Designing a nanobody against a FecR domain protein

A binding site that mixes exposed hydrocarbon with charges of both signs poses a chemical problem: a partner must cover the nonpolar surface without leaving a charged group stranded away from water. On this FecR domain-containing protein from Betaproteobacteria, an arginine-bearing strand lies beside a helix carrying leucines and a glutamate.

Target sequence: MTTRRDWLLAASVLPLARAGALLASGTVEKGVYRVRGDVRVNGRPAVPGMDVKAGDVVATGPDGEAVFVVYRDAFLVRANSRVEMQGTAGALLVTGLRLATGAILSVFPPGERKTIRTATATIGIRGTGVYVEAEPARTYVCTCYGEADLEPADDPAERETVRTVHHDEPRYVMAKGMPQMIMKAPVVNHTDAELTLLESLVGREPAFAGKGYKSY

Starting nanobody: QVQLQESGGGLVQAGGSLRLSCAASGTLSDNYDMGWYRQAPGKEREFVATIFDYNITVYADSVKGRFTISRDNAKNTVYLQMNSLKPEDTAVYYCAVSNDGGLVLSGDYDYWGQGTQVTVSS

In silico complex, binder last:
């Protein structure tokens, strides 16, 4: 049932029944679920089952990609990314994340407020699936469902609230010096299937499920 | 290298059923995933279903409740049971494998099958 690969990578960790632990519902309570290529947590090579908590830094190389769960939040981190998990250090719950570079797909439960920060944006999240790409001069944000407050870092008064059900209002949030700080964007680089996996890992479904939308 | 052998396509009336199979052979890692995509003429290839570790299944919304993906680990074979078929399900169905820790969700795969035609007549 549980794959043995989690345990083949451990250097001096106990052989254990945690093995990505078989959960009654098929959910993963916490930790790294999948690793491709070069992925590190606090500088250590990531392996399935490795814990990820508030205060941790997840980094991916050019061939790196990772899926991990922190309590009720799930994340897919793209290549060339640096992500700081935020909250009380070592705590089970995160309050958000800082995406310094790269891209991350995130799913958060309803009723909880989270914050994603980049060089150009502060993104206040309420009950969403959200995809973010961070570049020095702009941030791409697709609020795949739910509600997000998009706030340009260099001009917070130009904030915009988006409310979506299925990728309706993707945006760029620009660095200082642009006539328009928040601009329309296309849907790029993430899929409904990826969101569905992330939600299922934490025992949920995306808000668009069963509503007949065309898939991305 | 990994080889994929698909079977089970054909012509079926709307409302009918088909079962697709895809057997994987060759050098498989401990963490490979198998899934299905489909491509209708003139359209982009679209995700259908994937089965992951711990029997986690992911379906496209258009097929959820009608299609069921399953896996026989002893045969390294994935199946797609397709019920309540509709004319819009007409496509070439491709088996896909990710054999390097990547996910069979993004359309970028290590290996593809040749495809099997499914045609649903009205």

Numbering runs sequentially along each chain and follows no antibody convention. All structures and binding changes here are computational predictions, not experimental observations.

Initially, binder Asp33 and Asp53 form salt bridges with target Arg34, while binder Phe47, Phe52, Val58, Leu103 and Leu105 gather around target Ala193 and Leu197 on the helix. Each design mutates the template, meaning the best nanobody so far.

1. Binder Asn99, in CDR3, has no steady contact with the target. What does Asn99Leu do?

Result: Predicted binding is essentially unchanged, and the template stays. The leucine only grazes target Arg36. That arginine gains a salt bridge with binder Asp110 but loses its packing against binder Asp100, changes that may offset each other.

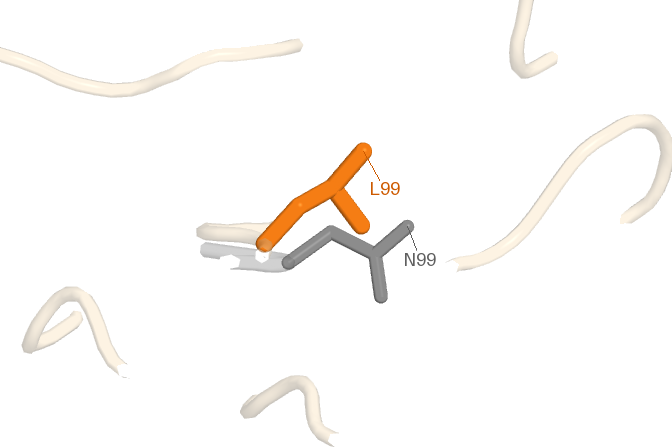
Asn99Leu is shown with the old side chain gray and the new one orange; target residues, blue in other close-ups, are too distant to appear. Here and below, any dashes link polar atoms that lie close in one sampled model; a bond that most other predictions lack is treated as absent in the text.

2. Binder Asp53 pairs with target Arg34, Asp100 pairs with target Arg36, Tyr54 rests against target Thr2 and Tyr33, and Asn31 has no regular partner. How do Asn31Ile, Asp53Ser, Tyr54Gly and Asp100Gly fare together?

Result: The design comes out about level in the prediction and is not kept. The pose shifts, and Ser53 hydrogen-bonds to target Tyr33 and Arg34, while the other new residues make no lasting contact. These hydrogen bonds may compensate for the lost salt bridges and packing.

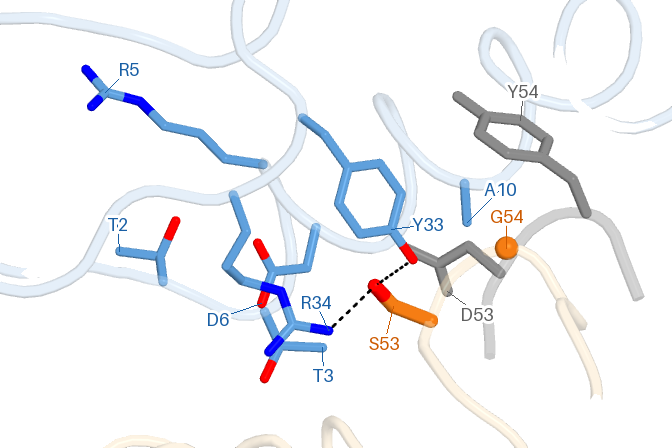
Asp53Ser and Tyr54Gly appear with target residues including Thr2, Tyr33 and Arg34.

3. Binder Phe52, in CDR2, lies against target Leu197. What follows from Phe52Ser?

Result: The mutation is computed to be favorable and enters the template. Ser52 hydrogen-bonds to target Tyr33. Binder Ile56 now reaches target Leu201 and binder Ser106 hydrogen-bonds to target Glu194, although binder Asp108 approaches the like charge of target Glu65. Removing the bulky ring probably lets the loops settle differently while supplying a useful hydroxyl.

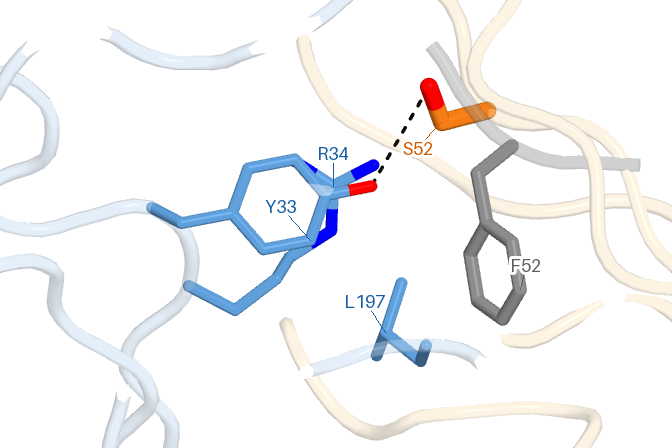
Phe52Ser is shown with target Tyr33, Arg34 and Leu197.

4. Binder Val58, in CDR2, meets Thr196 and Leu197 on the target helix. How does Val58Tyr compare?

Result: It is strongly disfavored by the calculation, so valine stays. No reliable binding arrangement emerges, leaving no new contacts to inspect. A tyrosine ring may simply be too large for the space against the helix.

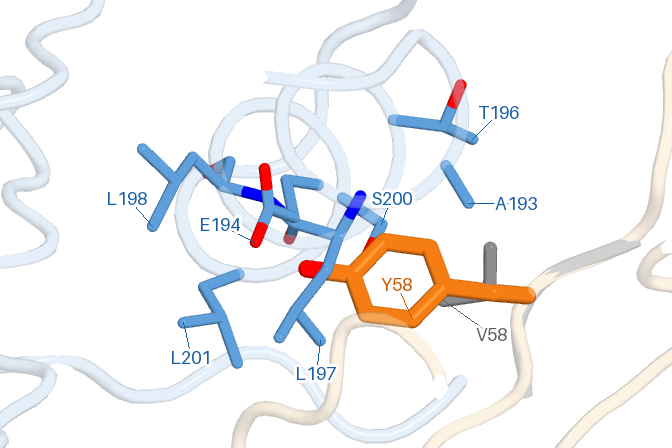
Val58Tyr is laid onto the template's pose near target Ala193, Thr196 and Leu197.

5. Binder Leu105, in CDR3, touches target Ala193, Glu194 and Leu197. What is the effect of Leu105Val?

Result: This design is predicted to bind more tightly and becomes the template. Val105 keeps those contacts and adds a backbone hydrogen bond to target Thr191, while binder Leu103 gains contact with target Leu76. The shorter side chain plausibly lets the loop approach more closely while still covering the nonpolar surface.

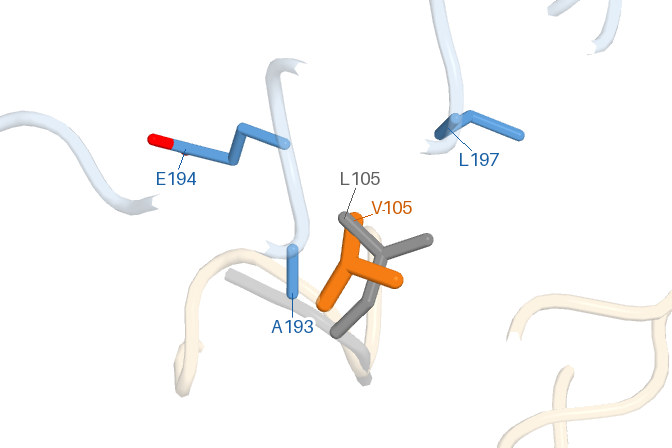
Leu105Val appears with target Ala193, Glu194 and Leu197, the earlier binder laid onto the new pose.

6. Binder Ile56, in CDR2, nestles among target Leu22, Tyr33 and Leu201. What happens with Ile56Arg?

Result: It comes out far behind in the prediction, with no dependable placement on the target, and is dropped. A long, charged side chain probably pays heavily for giving up water among these largely nonpolar neighbors.

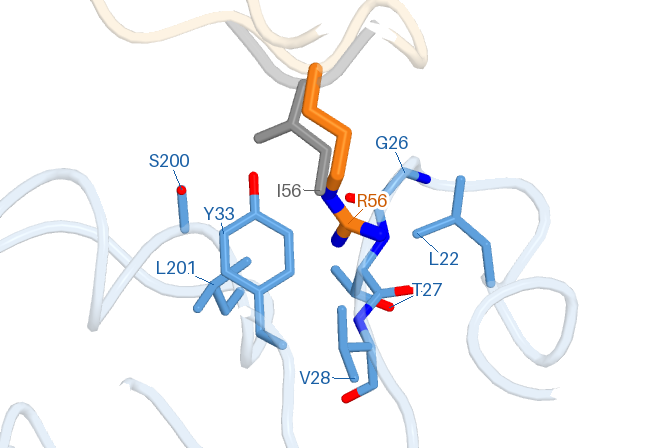
Ile56Arg is overlaid on the template's pose beside target Leu22, Tyr33 and Leu201.

7. In the binder's CDR3, Asp100 contacts target Arg36, Gly101 brushes the same strand, Ser106 hydrogen-bonds to target Glu194, and Asp108 pairs with target Arg36. What comes of Asp100Gly, Gly101Tyr, Ser106Tyr and Asp108Gly?

Result: The combination is computed to be highly unfavorable, and the template stands. Its binding mode is unresolved. The tyrosines may crowd the interface while polar contacts are lost, but no single mutation can be blamed.

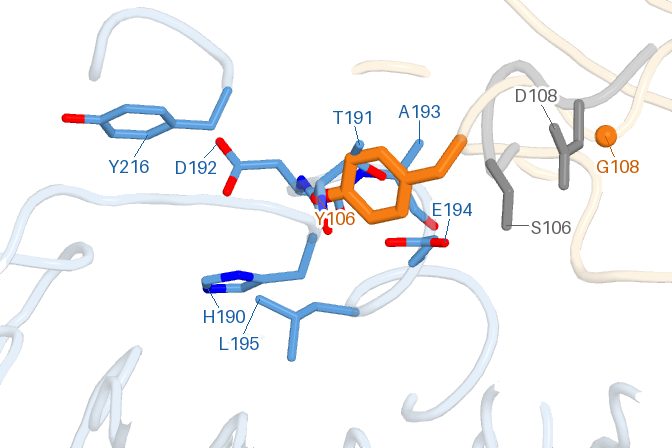
Ser106Tyr and Asp108Gly are placed on the template's pose near target Thr191, Ala193 and Glu194.

8. Binder Val105 and Ser106 meet the target helix around Glu194, Asp108 lies near target Arg36 and Glu65, and Asn99 lacks a steady partner. How do Asn99Ser, Val105Lys, Ser106Asn and Asp108Asn perform?

Result: The design is predicted to bind much more weakly and is set aside. It cannot be positioned with confidence. Lysine in valine's largely nonpolar seat is a reasonable suspect, despite the nearby glutamate, though its effect is not isolated.

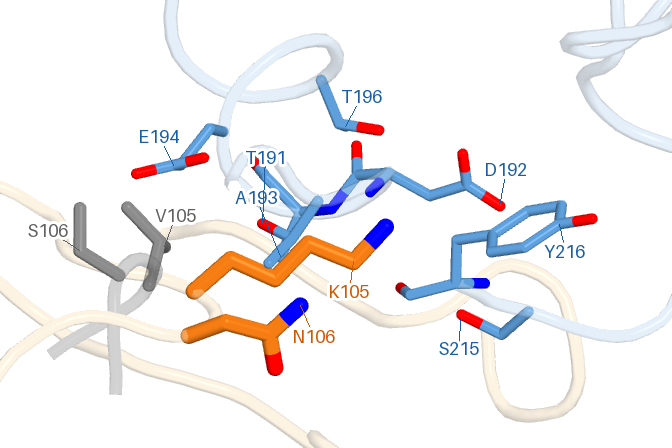
Val105Lys and Ser106Asn are drawn in the template's pose with target Thr191, Ala193 and Glu194.

9. Binder Tyr32, in CDR1, makes no sustained target contact. What does Tyr32Ser change?

Result: The calculation strongly disfavors it and yields no trustworthy complex, so tyrosine remains. Interface contacts do not explain this. The ring might support the nanobody's own loops.

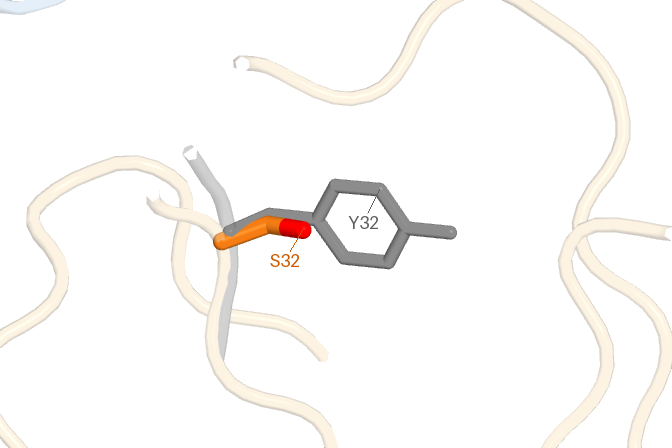
Tyr32Ser is laid onto the template's pose, with no target residue near enough to draw.

10. Binder Ile56 contacts target Leu22, Tyr33 and Leu201, and Asp108 pairs with target Arg36, whereas Asn99 and Tyr111 have no steady partners. Where do Ile56Met, Asn99Glu, Asp108Trp and Tyr111Gln leave the design?

Result: It comes out far behind in the prediction, without a well-defined pose, and nothing is carried forward. Trading a salt bridge for a bulky tryptophan could contribute, as could altered packing at position 56, but the effects cannot be separated.

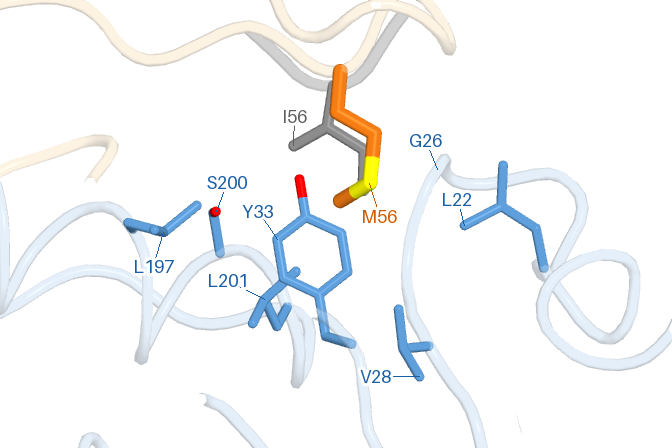
Ile56Met is superimposed on the template's pose among target Leu22, Tyr33 and Leu201.

11. Binder Leu103, in CDR3, presses against target Arg34, Leu76 and Leu197. How does Leu103Ala fare?

Result: Much weaker binding is predicted, with no settled arrangement, and leucine is retained. Leucine spans the target's strands and helix, and alanine's methyl group is probably too short to fill that junction.

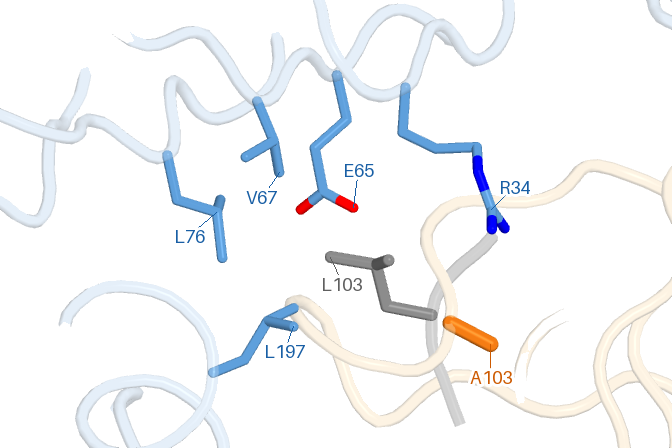
Leu103Ala appears in the template's pose with target Arg34, Val67, Leu76 and Leu197.

12. Binder Tyr54 touches target Tyr33, Asn55 has no steady contact, Val58 meets target Thr196 and Leu197, and Asp108 pairs with target Arg36 near Glu65. What do Tyr54Gln, Asn55Gly, Val58Ile and Asp108Asn do together?

Result: The design is favored by the calculation, and all four mutations join the template. Gln54 only skims target Tyr33, Gly55 has no lasting contact, Ile58 keeps the helix contacts, and Asn108 makes a backbone hydrogen bond to target Arg36. Binder Ile56 loses contact with target Leu201. Relieved repulsion from target Glu65 or fuller packing by Ile58 may help, though neither is tested alone.

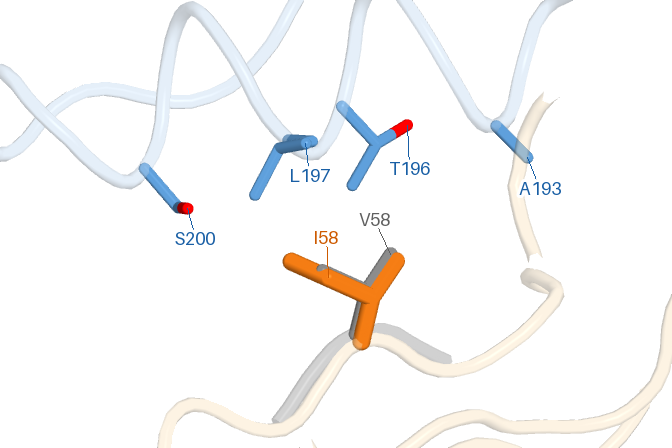
Val58Ile is shown with target Ala193, Thr196, Leu197 and Ser200.

13. Binder Ile56 now leans only on target Tyr33. What does Ile56Arg do in this setting?

Result: It is again computed to be very unfavorable, gives no reliable pose, and is discarded. The same outcome on two templates suggests that arginine's charge or length suits this position poorly.

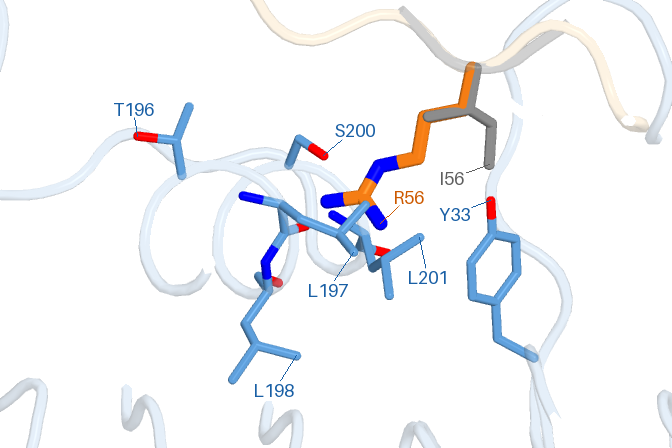
Ile56Arg is set onto the template's pose near target Tyr33, Leu197 and Leu201.

14. Binder Asp33 pairs with target Arg34, Gly101 skims that strand, Ile58 meets the target helix, and Leu103 contacts target Arg34, Leu76 and Leu197. What follows from Asp33Glu, Ile58Glu, Gly101Pro and Leu103Arg?

Result: The design falls far behind in the prediction, its placement uncertain, and the template holds. Charges replace two hydrophobic contacts with target Leu197, and proline may distort CDR3; either could account for the loss.

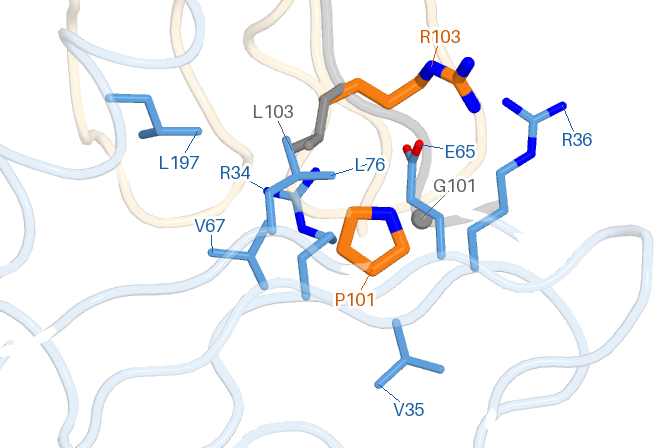
Leu103Arg and Gly101Pro are overlaid on the template's pose with target Arg34, Arg36, Leu76 and Leu197.

15. Binder Ile56 touches target Tyr33, Asp100 grazes target Val35 and Arg36, Gly102 makes a backbone hydrogen bond to target Arg34, and Leu103 sits between the target's strands and helix. How do Ile56Met, Asp100Tyr, Gly102Val and Leu103Arg compare?

Result: The set is heavily disfavored by the calculation, produces no convincing complex, and is not adopted. Arg103 would bring positive charge beside target Arg34, and Val102 might disturb the backbone bond, but individual contributions remain unknown.

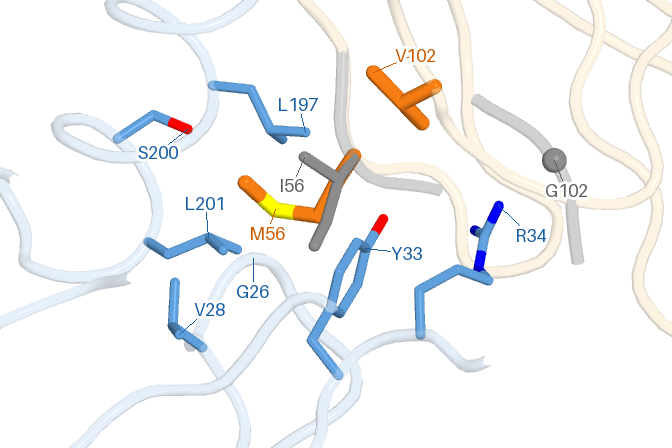
Ile56Met and Gly102Val are drawn in the template's pose with target Tyr33, Arg34 and Leu197.

The best overall is design 12, which is predicted to bind far more tightly than the starting nanobody and has a confidently modelled interface. It carries Phe52Ser, Tyr54Gln, Asn55Gly, Val58Ile, Leu105Val and Asp108Asn.

Final nanobody: QVQLQESGGGLVQAGGSLRLSCAASGTLSDNYDMGWYRQAPGKEREFVATISDQGITIYADSVKGRFTISRDNAKNTVYLQMNSLKPEDTAVYYCAVSNDGGLVVSGNYDYWGQGTQVTVSS

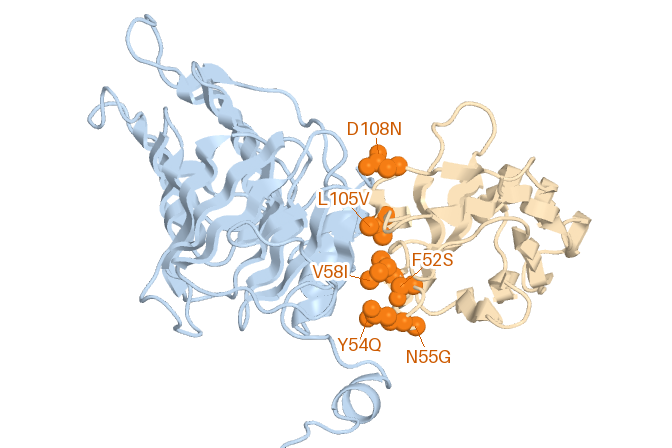
The whole final complex shows the target in pale blue and the binder in pale orange, with side chains that differ from the start as orange spheres.

Against this target, the predictions favor an aliphatic center of well-matched size. Binder Leu103, Val105 and isoleucine or valine at 58 surround target Leu197, flanked by binder Ile56 on target Tyr33 and binder Phe47 on target Ala193.

Around that center, they favor polar partners. Binder Ser52 and Ser106 hydrogen-bond to target Tyr33 and Glu194, respectively. Binder Asp33 and Asp53 pair with target Arg34, Asp110 with target Arg36, and Lys64 with target Glu205, although Asp53 appears replaceable in one combination. Binder Gly102 and the neutral Asn108 add backbone hydrogen bonds to the target's arginine-bearing strand.

The single mutations argue against phenylalanine at binder position 52, arginine at 56, tyrosine at 58, alanine at 103 and serine in place of Tyr32. Less directly, the combinations caution against charges at 58, 103 and 105, and against adding several bulky residues to CDR3.